# A minibinder on a CopZ zinc binding domain

The surface covered by the binder combined a cysteine-containing loop, a short strand of bulky hydrophobic residues and charged side chains at its edges. It belonged to the CopZ zinc binding domain-containing protein of Selenihalanaerobacter shriftii. All structures and effects on binding described here came from computational prediction, with nothing measured.

Target sequence: MSDCGCDCGCNDVQSKEQESNLLECPTCGEEGKGVPFDVIKTFINKDLRRDITNGEFYICLNSKCKTAYYNKNGDYLFSINGIQKPIWFKEGSKPKIACYCNDITYEQVKKAVNQYDLRSWKEIVLHYNEKIICKCSKLNPTGECCSDNFNKVIDRF

Starting binder, 86 residues: NPPAFSNLPISKERLREIFREVQENQPIPLPRSYRQNPENLLAAMEQLLDWSREQIERRIERLRRRGNPASLFIARVLERILEIRQ

A model of the two together, with the target as the first chain:
Amino acid sequence: MSDCGCDCGCNDVQSKEQESNLLECPTCGEEGKGVPFDVIKTFINKDLRRDITNGEFYICLNSKCKTAYYNKNGDYLFSINGIQKPIWFKEGSKPKIACYCNDITYEQVKKAVNQYDLRSWKEIVLHYNEKIICKCSKLNPTGECCSDNFNKVIDRF
Amino acid sequence: NPPAFSNLPISKERLREIFREVQENQPIPLPRSYRQNPENLLAAMEQLLDWSREQIERRIERLRRRGNPASLFIARVLERILEIRQ
Repeated sequence: MSDCGCDCGCNDVQSKEQESNLLECPTCGEEGKGVPFDVIKTFINKDLRRDITNGEFYICLNSKCKTAYYNKNGDYLFSINGIQKPIWFKEGSKPKIACYCNDITYEQVKKAVNQYDLRSWKEIVLHYNEKIICKCSKLNPTGECCSDNFNKVIDRF
Repeated sequence: NPPAFSNLPISKERLREIFREVQENQPIPLPRSYRQNPENLLAAMEQLLDWSREQIERRIERLRRRGNPASLFIARVLERILEIRQ
């Protein structure tokens, strides 16, 4: 059984899973992080992205900023009001999602820990779902593996 | 001596008017996301209405250095905010 808390086949090789590009958010000026284009396909409505064939997109990491995604050439800027799923670290976003691949919220983690004494990602995912899905580079709003954030959520409760 | 920075808040409706003004007078292409959903960009920019003059001036400088359509559009909106508050 893996000790990393994520069995989705991610070998957390930094050169493979992380965009090397950083870019200031045009709204707030804080440094944002590049995301895979599959993330844009997941979080931006198809009608709003119809003309986007590719591109270098970034997520604004500032929890107080209402900008979600923007691209390098400046043609697109999407607010948290224009995305299909909430981003967990943005202020006012509800529900807080702990695992996007498997649709597990903070409240579901709280319940699993407090009522069933489940304390691993795998136990909690299988408590709510018949099987595990691992597509973080597509389904997570940052494109990163959810295990570190999920473990932090477990530890809150 | 520059005038004191205005204490009057700029309303969401006033910000919409500024967006239209900049859109109508801007010589560069508008961001596609603005044309598709103007309220999305307006919502993103409402938070900037609470910034100080110095924060806004610094943001404008960096946006103009960047020079892409979204950056220039935001910079023009912020410049109008500074003008209104003077």

Each design modified the working design, the best up to that point. Substituted residues always belong to the binder.

## Around the target's Thr27 loop

The first design put isoleucine in place of Tyr34, which had no steady target contact, and tyrosine in place of Leu48, which rested on the target's Thr27. Predicted affinity fell sharply. No reliable binding arrangement emerged, so neither substitution could be singled out.

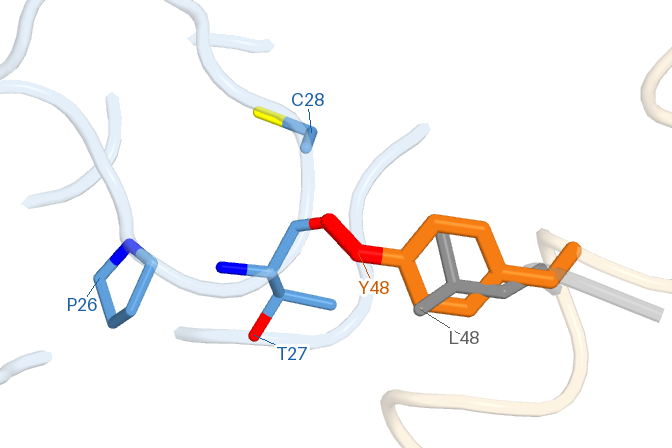
Tyrosine in place of binder Leu48 near target Pro26, Thr27 and Cys28, with the old side chain gray, the new one orange and the target blue. In every panel, a dashed line is a polar contact in that particular model; the text counts only contacts that most of the models share.

Next came asparagine in place of Pro31, which grazed the target's Gly74 and Asp75, and phenylalanine in place of Arg59, which formed a salt bridge with its Glu24 and lay against Gly29. The pair scored far below the starting design in the prediction, and its placement was uncertain. Phenylalanine cannot pair with a carboxylate, which may have contributed.

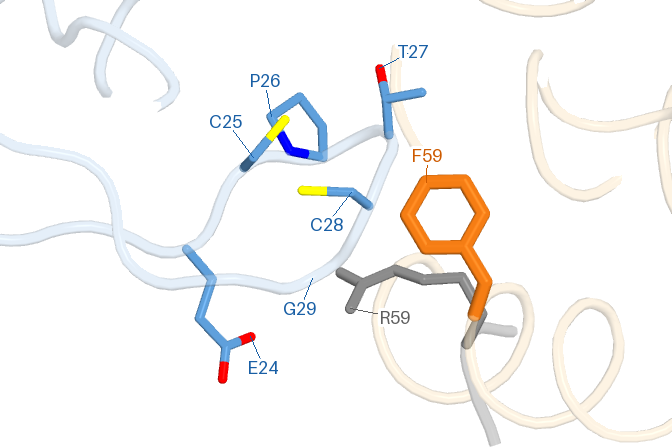
Phenylalanine in place of binder Arg59, beside target Glu24 through Gly29.

Gln47 touched the target's Cys65 and hydrogen-bonded to the Lys66 backbone, while Leu63 leaned on its Pro26. Asparagine in place of Gln47 with methionine in place of Leu63 brought a large predicted loss. No dependable complex was available to explain it.

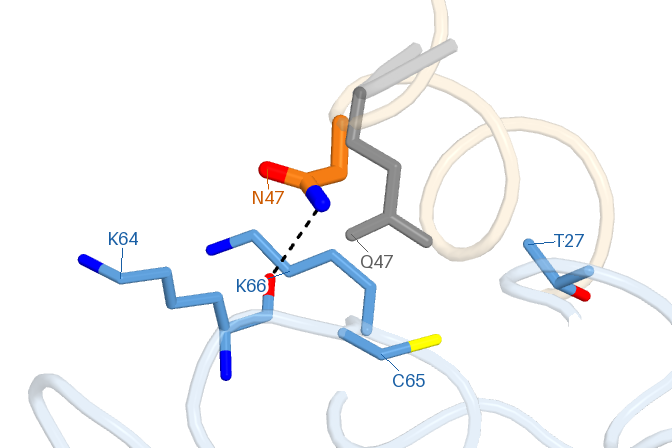
Asparagine in place of binder Gln47, near target Thr27, Cys65 and Lys66.

## Between the target's Lys66 and Tyr76

Phenylalanine was tried in place of Ala44, which lightly brushed the target's Thr27, Lys66, Thr67, Leu77 and Ser79. Predicted affinity decreased steeply, and the binder had no well-defined position. With so many neighbours close to a methyl group, a ring probably lacked room.

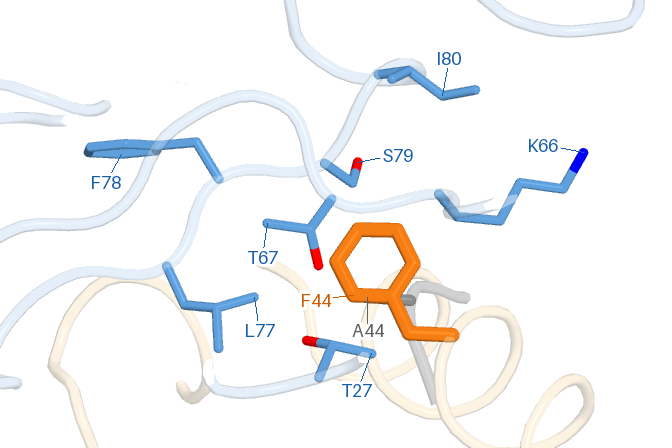
Phenylalanine in place of binder Ala44, among target Thr27, Lys66, Thr67 and Leu77.

Ser33 lay along the target's Tyr76, Leu77 and Phe78, hydrogen-bonding to the backbones of Asp75 and Leu77. With glutamine in place of Ser33, the design came out far behind in the prediction. Its docking was unresolved, but a long polar side chain may have suited this largely hydrophobic patch poorly.

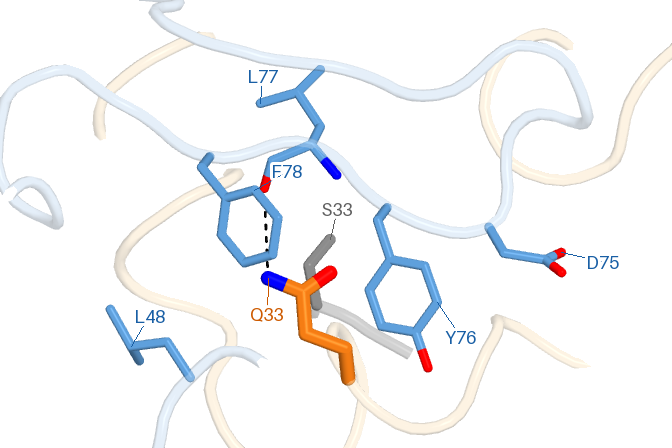
Glutamine in place of binder Ser33, beside target Asp75 through Phe78.

Another design combined lysine in place of the closely surrounded Ala44 with tyrosine in place of Arg32. That arginine formed a salt bridge with the target's Asp51, a backbone hydrogen bond with Asp75 and packing against Asp75 and Tyr76. The predicted loss was large, with no trustworthy arrangement. Either the missing charge pair or crowding at position 44 could have been responsible.

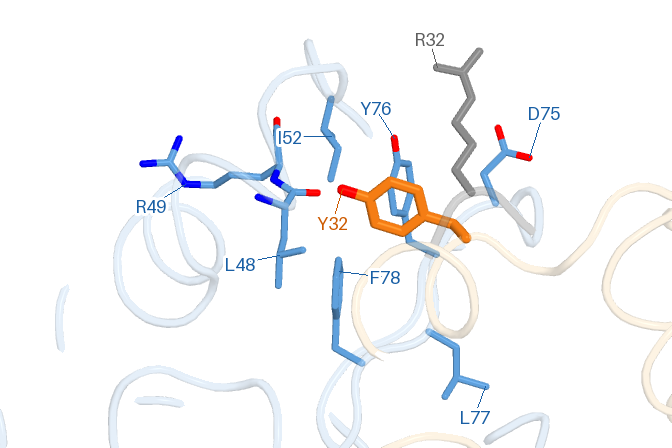
Tyrosine in place of binder Arg32, overlaid on the earlier design's pose near target Leu48, Asp75 and Tyr76.

Phenylalanine in place of Ser33, on the target's Tyr76 strand, was paired with valine in place of Gln47, beside its Cys65 and Lys66. Predicted affinity was essentially unchanged, and the starting design was retained. Phe33 packed against the target's Leu48, Tyr76 and Phe78, while Val47 only skimmed Thr27 and Lys64. The old residues' hydrogen bonds disappeared, so new hydrophobic packing may have offset lost polar contacts.

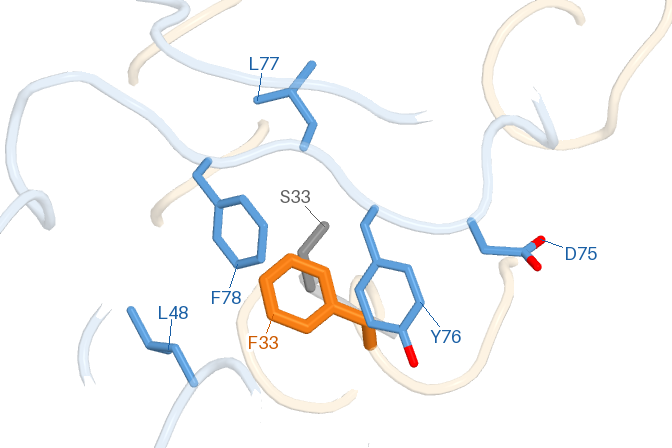
Phenylalanine in place of binder Ser33, among target Leu48, Tyr76 and Phe78.

Glutamine in place of Ala44 again altered the small residue between the target's Thr27, Lys66 and Leu77. It scored far below the working design in the prediction and could not be placed reliably. Aromatic, charged and neutral polar replacements had now fared alike, suggesting a limit on size.

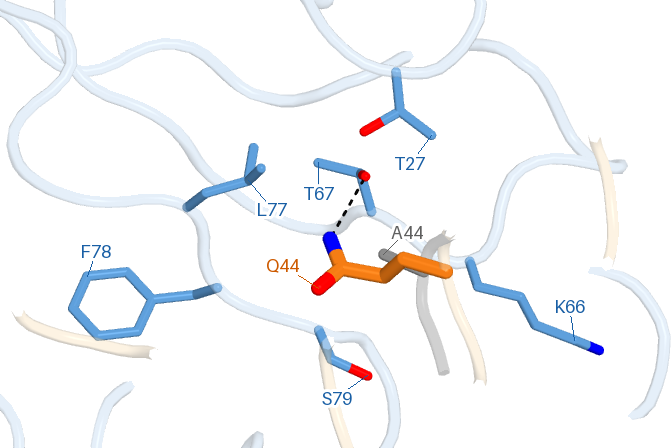
Glutamine in place of binder Ala44, near target Thr27, Lys66 and Leu77.

Arginine then went in place of Gln47, the partner of the target's Cys65 and Lys66. Predicted affinity fell a long way, leaving no credible complex. A positive charge near the target's Lys64 and Lys66 may have been unwelcome.

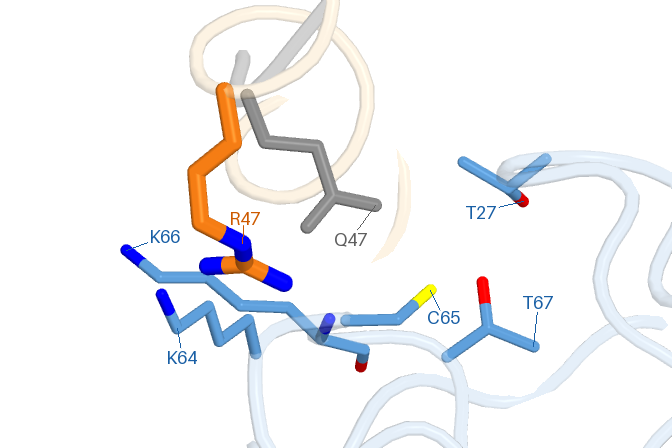
Arginine in place of binder Gln47, overlaid on the earlier design's pose near target Lys64, Cys65 and Lys66.

## The target's Ser79, Thr27 and Asp75

Asn40 packed on the target's Phe78 and Ser79 and hydrogen-bonded to the latter, while binder Leu48 rested on Thr27. Glycine in place of Asn40 with tyrosine in place of Leu48 gave a predicted gain, and this became the working design. Gly40 bonded to Ser79 through its backbone. Tyr48 kept the Thr27 packing and added a hydrogen bond to its backbone, although Gln47 lost its bond to Lys66. Tyr48 had also appeared in the first design, so any benefit probably depended on its companions.

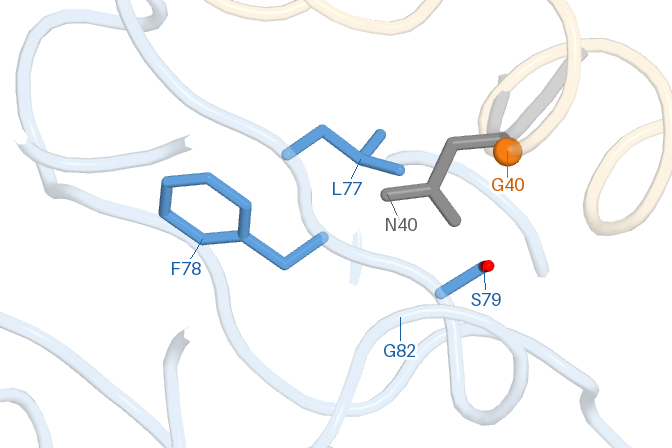
Glycine in place of binder Asn40, near target Phe78 and Ser79.

Tyrosine was next put in place of Gln47, which now touched the target's Thr27 and Cys65. The design came out far behind in the prediction. Tyr47 added packing on the target's Cys28 and Lys64 and a hydrogen bond to Asn62, but binder Trp51 lost contact with Cys28. The ring may have displaced a more useful contact.

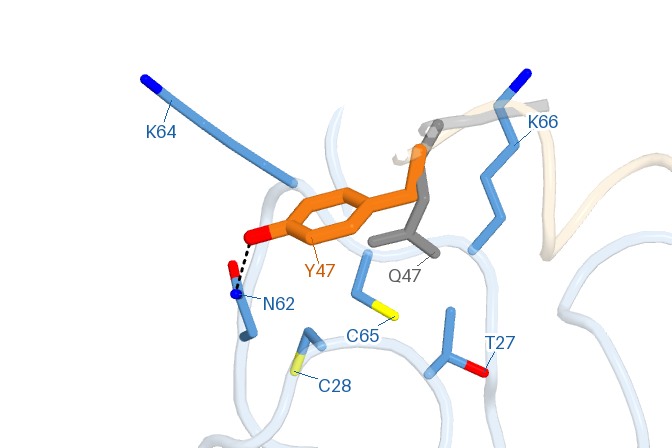
Tyrosine in place of binder Gln47, among target Cys28, Asn62, Lys64 and Cys65.

Pro31 now packed on the target's Asp75, and Tyr34 on its Leu77. With aspartate in place of Pro31 and phenylalanine in place of Tyr34, predicted affinity decreased. Asp31 touched Asp75 and Tyr76 and bonded to the Tyr76 backbone, while Phe34 had no steady partner. Neighbouring negative charges or the lost Leu77 contact could have accounted for the drop.

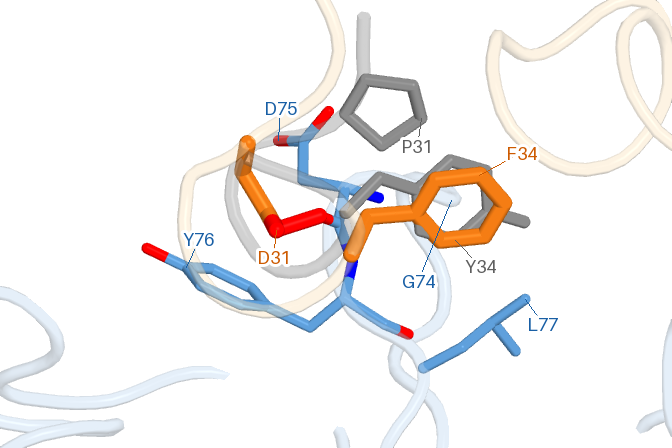
Aspartate in place of binder Pro31 and phenylalanine in place of Tyr34, beside target Gly74 through Leu77.

## The target's Leu77 strand and Cys28

Glutamine went in place of Asn37, a loop residue touching the target's Leu48. Predicted affinity rose, and the substitution joined the working design. Gln37 kept that contact, reached Phe78 and hydrogen-bonded to the backbones of Leu77 and Ser79. Its extra methylene plausibly brought the amide within range of the strand. Binder Tyr34 also gained a bond to the target's Gly74 backbone.

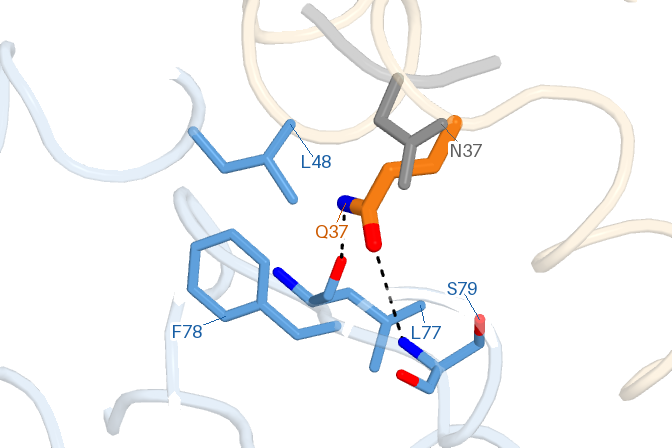
Glutamine in place of binder Asn37, near target Leu48, Leu77, Phe78 and Ser79.

Besides that bond, Tyr34 packed on the target's Tyr76 and Leu77, while Gln47 now touched Cys28. Isoleucine in place of Tyr34 with tyrosine in place of Gln47 produced a large predicted loss. Ile34 made no lasting contact, Tyr47 again reached the target's Cys28, Lys64 and Asn62, and Gln37 let go of Leu77 and Phe78. Given its earlier result alone, Tyr47 was the likelier cause.

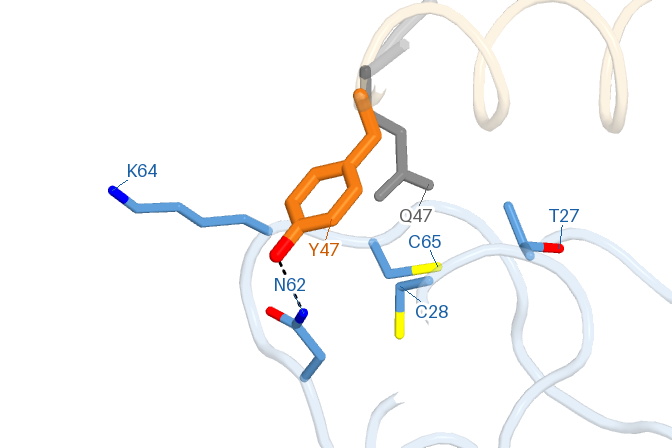
Tyrosine in place of binder Gln47, near target Cys28, Asn62 and Lys64.

Tyrosine in place of Gln47, still against the target's Cys28, was also combined with valine in place of Phe73, which had no steady target contact. This scored far below the working design in the prediction, with no convincing placement. The result fitted a poor tolerance for Tyr47, though valine's share was unknown.

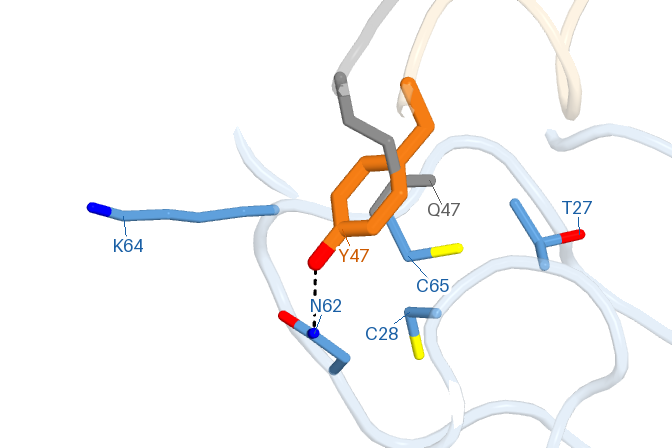
Tyrosine in place of binder Gln47, beside target Thr27, Cys28 and Cys65.

Isoleucine in place of Tyr34, which contacted the target's Gly74, Tyr76 and Leu77, was paired with valine in place of Leu41, also on Leu77. The design came out ahead in the prediction, and both substitutions were kept. Ile34 packed on Leu77, while Val41 only grazed Leu77 and Ser79. Binder Arg66 regained the target's Leu23, but Gln37 lost Leu77 and Phe78. The contacts did not clearly explain the gain, although the shorter valine may have made room for isoleucine.

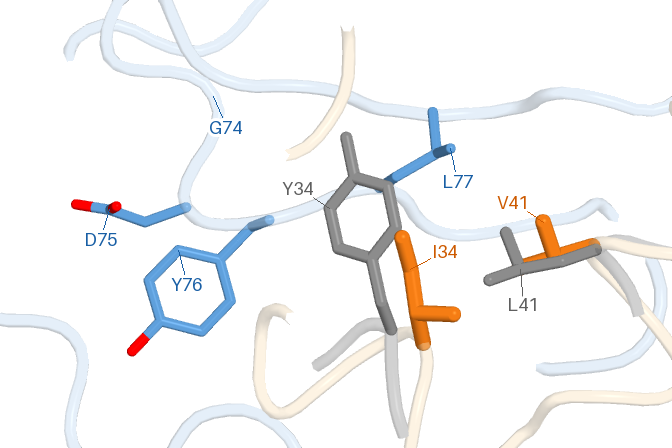
Isoleucine in place of binder Tyr34 and valine in place of Leu41, beside target Gly74 through Leu77.

## What the target wants from a binder

The best design carried Ile34, Gln37, Gly40, Val41 and Tyr48. It came out far ahead of the start in the prediction, with a confidently modelled interface.

Final binder: NPPAFSNLPISKERLREIFREVQENQPIPLPRSIRQQPEGVLAAMEQYLDWSREQIERRIERLRRRGNPASLFIARVLERILEIRQ

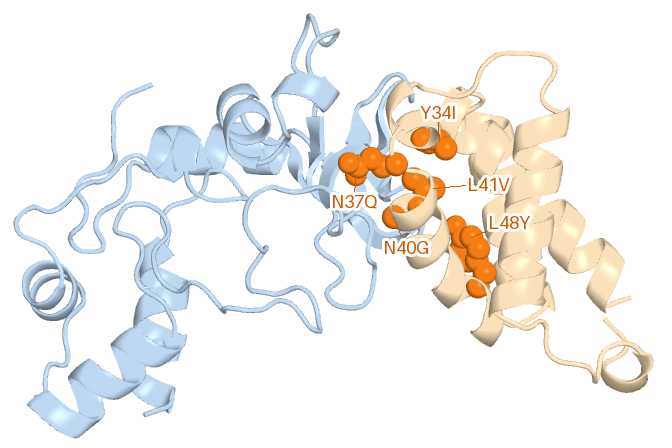
The final complex, with the target pale blue, the binder pale orange and side chains that differ from the start as orange spheres.

Along the target's Tyr76 strand, the predictions favored serine at binder position 33 over glutamine, the branched hydrophobic pair Ile34 and Val41, and glutamine at 37 against the target's Leu48. At the Thr27 loop they favored Tyr48, offering packing and a hydrogen bond, when accompanied by Gly40.

The modelled interface also rested on arginines opposite the target's acids, with Arg32 at Asp51 and Arg59 and Arg62 at Glu24. Binder Trp51 covered Cys28, Leu63 and Ile74 covered Pro26, and Asn68 through Ala70 held the loop around Gly74. None of these positions was tested alone.

The predictions argued against enlarging Ala44 and against tyrosine or arginine in place of Gln47. More tentatively, they disfavored an acid at position 31 and the removal of Arg32 or Arg59. Extra contacts alone did not ensure a predicted gain, and substitutions that lost in one combination could be part of a gain in another.